The site on this mCpol domain-containing protein from Actinomadura posed a mixed chemical problem: an exposed strand edge offered backbone hydrogen bonds, while the surface beside it placed hydrophobic side chains next to charged ones. An 84-residue minibinder met it with a strand of its own, supported by a second strand and a helix. All structures and binding effects described here were computed, not measured.

Target: MMYAHFDGDDIGPKLELMLLDDDDDSARSYSHSISQALAWVREYMTNKGATVVVAGGDDLVARWPSNFVTIDDIEYMRSGFFETCGRTLSVGVGSRASEAASNLRRAKLQGKNQIVSAVVSFNQG

Starting binder: NIDKVYNTINKTSKNTYRIIIDFEYEGREREVEAELERVGGKVTLTVEVPEELRKLAPDIAEVTVKELKNLGMKVDKVKIEFIN

This is the structural model for those sequences.
Amino acid sequence: MMYAHFDGDDIGPKLELMLLDDDDDSARSYSHSISQALAWVREYMTNKGATVVVAGGDDLVARWPSNFVTIDDIEYMRSGFFETCGRTLSVGVGSRASEAASNLRRAKLQGKNQIVSAVVSFNQG
Amino acid sequence: NIDKVYNTINKTSKNTYRIIIDFEYEGREREVEAELERVGGKVTLTVEVPEELRKLAPDIAEVTVKELKNLGMKVDKVKIEFIN
């Protein structure tokens, strides 16, 4: 069983700046584009046979049996997210939800806009 | 031997990925880079191993191939390049 945690990069800070500038129209348009981008990712994952575990305002947790969702699929979803809302998407991948979350944190700390995957240690399964 | 392995994966072209392999060995964090390339349906993984880590090359390659298989990428050929 594979798990991934997808999280939009700098979603909140950009929205906050628009509101600080009193640009309600841009804030509304931006918020809608984030929602559209996440909805598209959710639909793509579901169509590939993944289970969406959690869907947040700017993040998504999903699980799937090995090879249902591939690295090419993950890159496709990251590209579609960017094309829809203009923000990048960082992804943590693991064999459990906690591992996917930890790998996402590493992706964020390493500069965002990337996929981090944990590999099982040698001879431990 | 190799512990706490993490792979950072970035697409660099239509047919290539760059992989940064971070791990712990003898209490120190180490980093090795690899390139995954698909040509004519054939997938080649080239692992660039610092000479000082030469003896770890097979283990690094094995771990990376297993990870890629879990992400739907079956590696057909593995190449090791030693660097200074």

Every swap was made in the binder, on the best design so far, called the working design.

## Design 1: Y6E

Binder Y6, in the first strand, lay against target N103, R106 and A118. With Y6E, predicted affinity was far lower, and no reliable complex emerged. Glutamate might have paired with R106, but probably could not replace the broad surface of the ring.

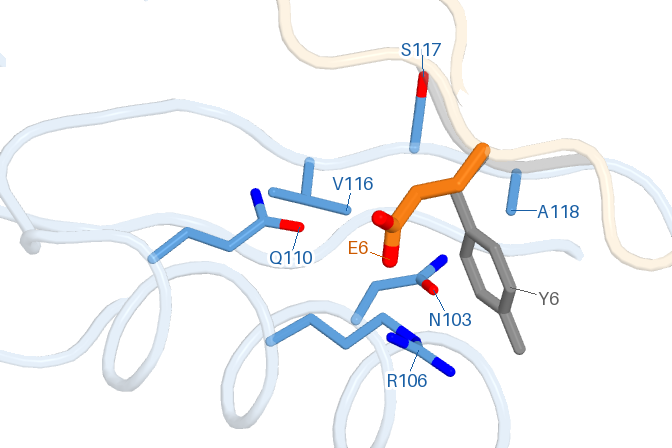
Y6E near target N103, R106 and A118, with the old side chain gray, the new one orange and target residues blue. Dashes in these pictures mark polar contacts in a single prediction; the text goes by what most predictions agree on, which may be fewer bonds.

## Design 2: Y17Q

In the second strand, binder Y17 touched target I71 and E75 and hydrogen-bonded to D72. Y17Q gave a much poorer predicted binder with an uncertain placement. Glutamine can hydrogen-bond, but likely lacked the reach and flat face needed against this target helix.

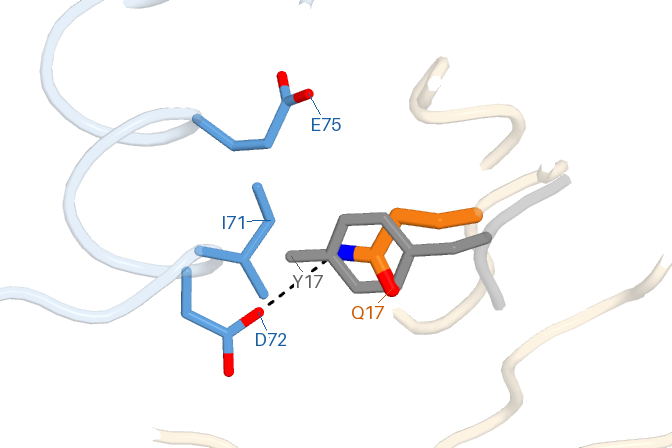
Y17Q beside target I71, D72 and E75.

## Design 3: L71K

Binder L71, in the helix, met target I71 through both side-chain packing and a backbone hydrogen bond. L71K was expected to reduce affinity sharply, and the complex could not be modelled with confidence. A charge was probably costly in this hydrophobic contact.

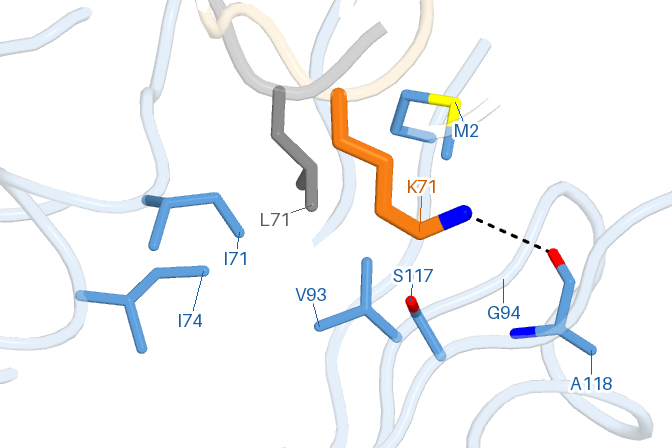
L71K near target M2, I71 and V93.

## Design 4: V63W and M73K

Binder V63, in the helix, rested on target V119 and F122, while loop residue M73 only grazed target I71 and D72. Together, V63W and M73K gave higher predicted affinity, and this became the working design.

W63 barely reached V119, but K73 packed on I71 and formed a salt bridge with D72, which binder R38 gave up. Binder D3 also gained a backbone hydrogen bond to target S121, and binder K4 a contact with target A118. Lysine plausibly suited a hydrophobic patch beside an acid, although neither swap was tested alone.

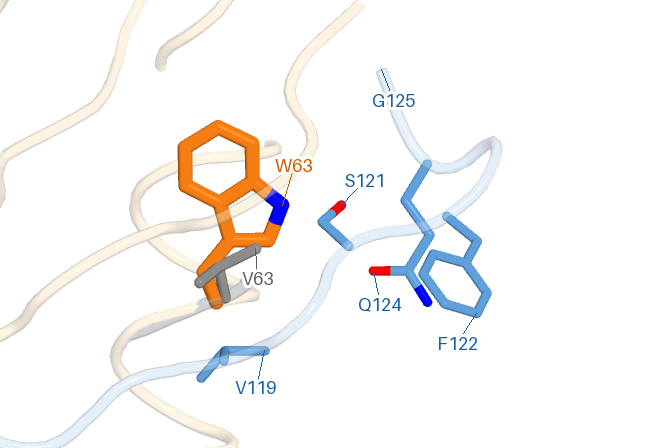
V63W near target V119, S121 and F122.

## Design 5: Y17L and E67R

Y17L replaced the ring against target I71, D72 and E75. E67R replaced a helix glutamate that hydrogen-bonded to target S117 and touched V119. Predicted affinity was far lower, with no dependable binding arrangement. Losing the tyrosine may have sufficed, as in design 2, so the effect of R67 remained unknown.

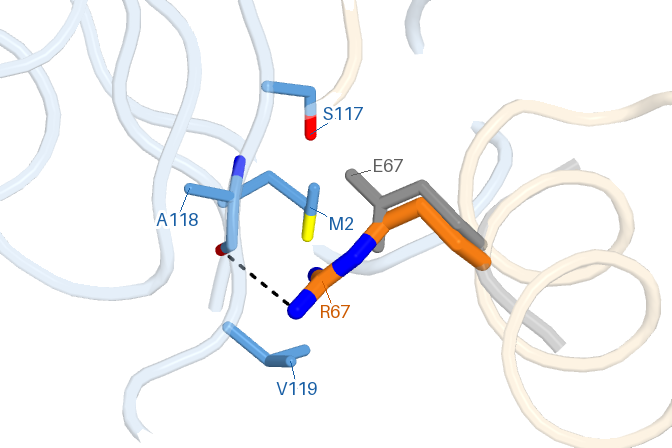
E67R near target S117 and V119.

## Design 6: L71D

L71D put a short acid in place of the leucine packed on target I71. The result was a much poorer predicted binder that could not be placed reliably. Both charges had now fared badly here, suggesting a need for nonpolar packing.

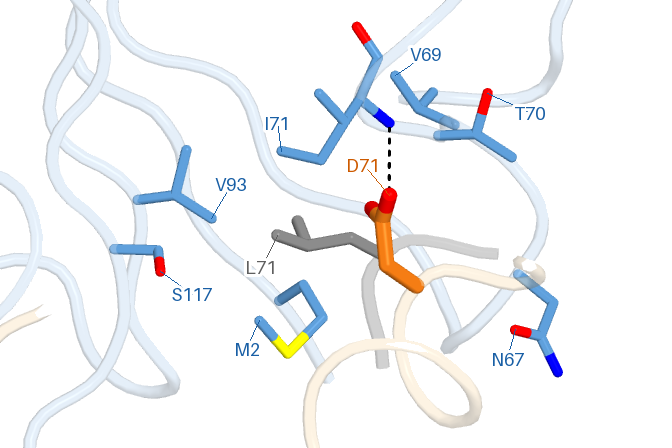
L71D near target M2, I71 and V93.

## Design 7: D3H and K11R

Binder loop residue D3 shared a backbone hydrogen bond with target S121, and K11, in the first strand, lay against target E75. The pair D3H and K11R was expected to reduce affinity greatly.

R11 kept the E75 contact and added a salt bridge to target D72, and binder Y6 gained packing. However, H3 made no steady contact and binder K4 left target A118. Loosening at this end of the strand may have outweighed the gains, but the two swaps were not separated.

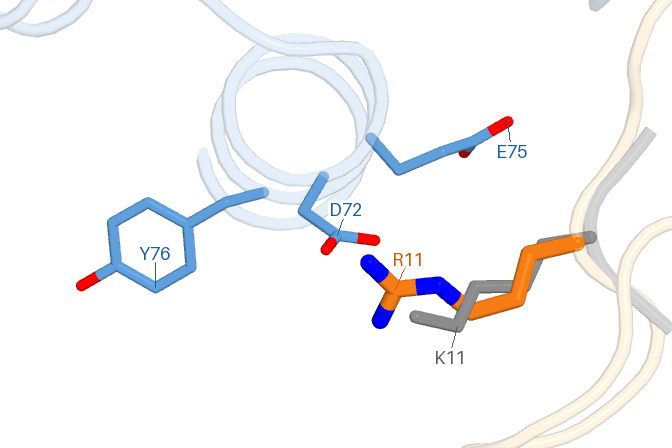
K11R beside target D72 and E75.

## Design 8: T8M

Binder T8, in the first strand, hydrogen-bonded to target Q110 and packed on Q114 and V116. Predicted affinity was much lower with T8M. Methionine retained only Q114, while binder D3 and V5 lost their backbone bonds to the target and K4 lost its packing. A small, strand-favoring residue with a hydroxyl probably helped hold the pairing in place.

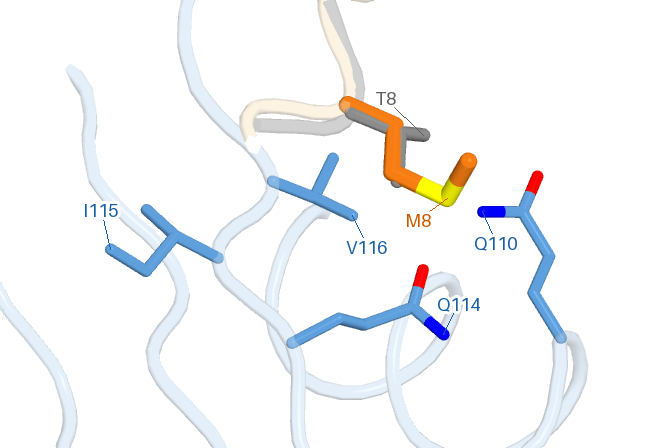
T8M near target Q110, Q114 and V116.

## Design 9: Y17V and D22A

Y17V shortened the side chain facing target I71, D72 and E75. D22A, in the same binder strand, removed an acid that only brushed target R106 and Q110. This was a far poorer predicted binder, and its position on the target was unresolved. Loss of the tyrosine was the likelier cause, though D22A may have contributed.

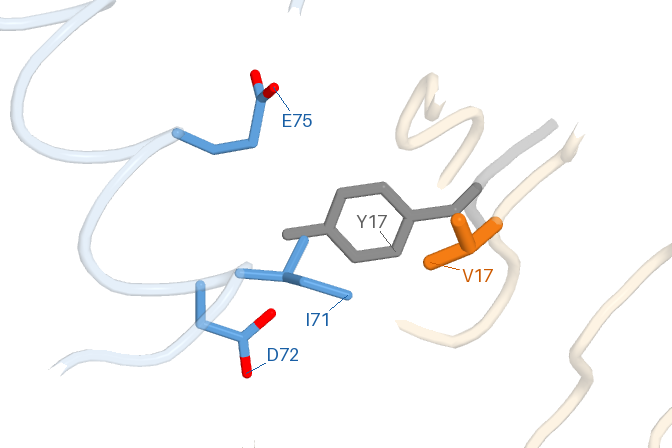
Y17V beside target I71, D72 and E75.

## Design 10: G72N

Binder G72, just past the helix, had hydrogen-bonded through its backbone to target N67 in the starting design. G72N was expected to reduce affinity substantially. The contacts did not explain this, since N72 bonded to the backbone of N67 and packed on target N67 and T70. The turn may have needed a conformation that glycine adopts most easily.

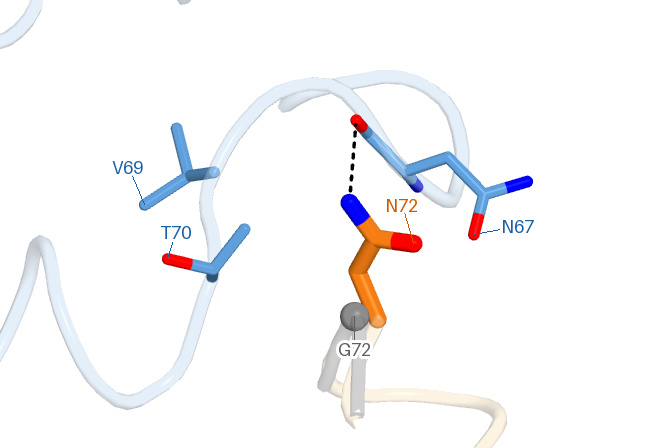
G72N near target N67 and T70.

## Design 11: T8V and Y17F

T8V and Y17F each removed a hydroxyl with little change in shape; the old residues had hydrogen-bonded to target Q110 and D72, respectively. Predicted affinity was far lower. F17 still packed on target I71 and E75, and V8 kept Q114 but not V116. Both hydrogen bonds were gone, suggesting that at least one mattered.

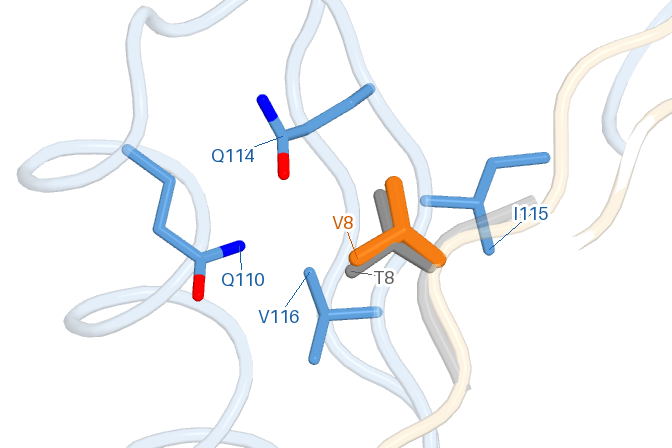
T8V near target Q110, Q114 and V116.

## Design 12: I9W

Binder I9, in the first strand, touched target I71 and paired with the backbone of target I115. I9W left predicted affinity essentially unchanged and was not carried forward. Tryptophan kept both interactions, added packing on I115 and hydrogen-bonded to target S117. Those gains may have been offset as binder Y17 lost its packing on target E75, and binder E67 its packing on S117.

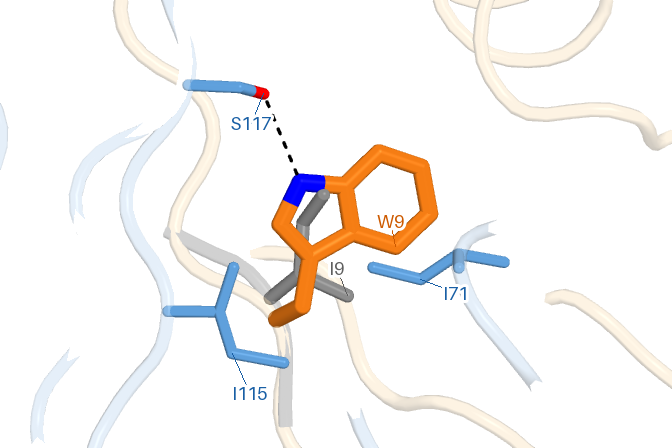
I9W among target I71, I115 and S117.

## Design 13: K11R and L71V

K11R altered the lysine against target E75, and L71V shortened the leucine against target I71. The combination was a much poorer predicted binder with no trustworthy modelled complex. Valine may have been too short to fill the contact, but R11, also present in design 7, could not be ruled out.

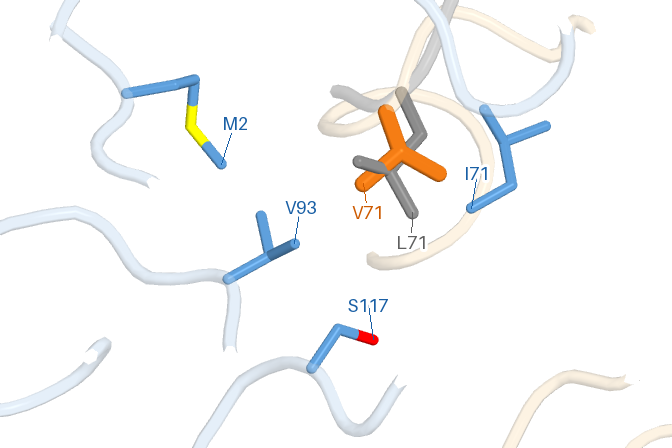
L71V near target M2, I71 and V93.

## Design 14: N7F

Binder N7, in the first strand, contributed a backbone hydrogen bond to target S117. N7F was expected to enhance affinity and joined V63W and M73K in the working design. F7 preserved the bond and packed on target S117 and V119, although binder E67 lost its packing on S117. The ring probably helped by covering nonpolar surface that asparagine had left unused.

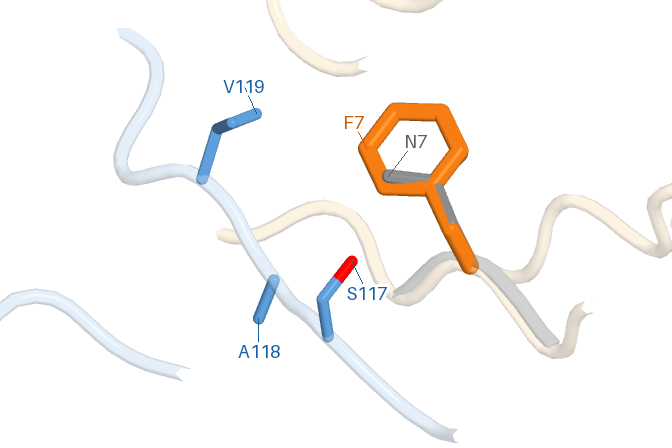
N7F near target S117, A118 and V119.

## Design 15: E67A and G72Y

Binder E67 hydrogen-bonded to target S117 and touched V119, while G72 now only skimmed target N67 and T70. With E67A and G72Y, predicted affinity was much lower.

A67 made little contact. Y72 packed on target I71, and binder K73 lost both that contact and its salt bridge to target D72. Binder R38 regained the bridge, and F7 and Y17 added packing. The lost E67 bond, a distorted turn, or both could have been responsible.

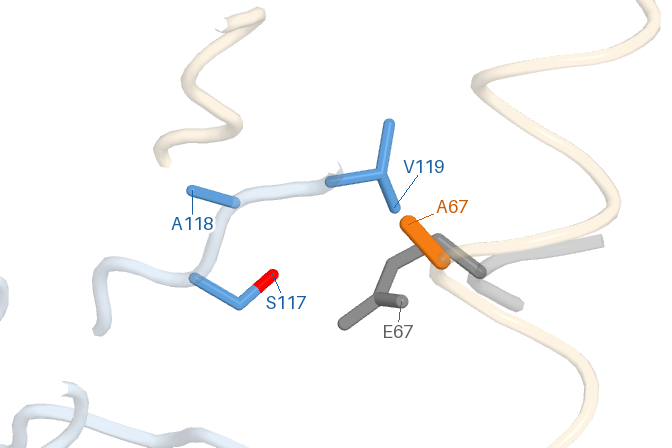
E67A near target S117 and V119.

## Design 16: D3V

Binder D3 held target S121 through a backbone hydrogen bond. D3V was about as good a predicted binder as the working design, which was retained. Valine kept the bond, suggesting that the backbone mattered more here than the charge.

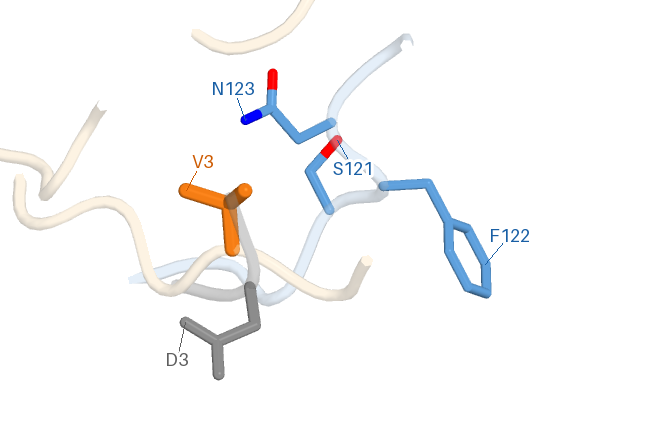
D3V near target S121, F122 and N123.

## Final design and site preferences

The best design was design 14, carrying N7F, V63W and M73K. Its predicted affinity was far higher than that of the starting binder. In its confidently modelled interface, binder W63 also hydrogen-bonded to target S121.

Final binder: NIDKVYFTINKTSKNTYRIIIDFEYEGREREVEAELERVGGKVTLTVEVPEELRKLAPDIAEWTVKELKNLGKKVDKVKIEFIN

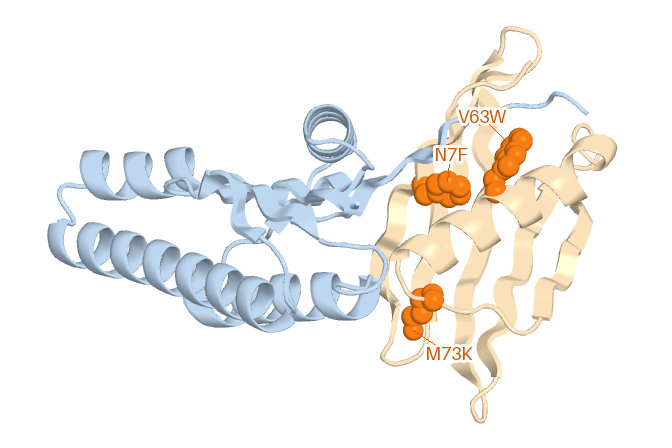
The final complex, with the target pale blue, the binder pale orange and the side chains that differ from the start as orange spheres.

The predictions favored continuous backbone pairing of binder positions 3, 5, 7 and 9 with target S121, V119, S117 and I115. Along this binder strand, they favored aromatic rings at 6 and 7 and a small hydroxyl-bearing residue at 8. Position 9 tolerated a larger hydrophobic side chain, and position 3 tolerated valine, neither with a gain.

Around target I71 and D72, they favored binder tyrosine at 17, leucine at 71 and glycine at 72, with lysine at 73 supported only alongside tryptophan at 63. The case for keeping binder K11 and E67 rested on paired swaps alone. The predictions argued against charge at binder 71, an acid at 6, added bulk at 8 or 72, and replacement of Y17. Extra contacts did not raise predicted affinity when they came with a loss of strand pairing.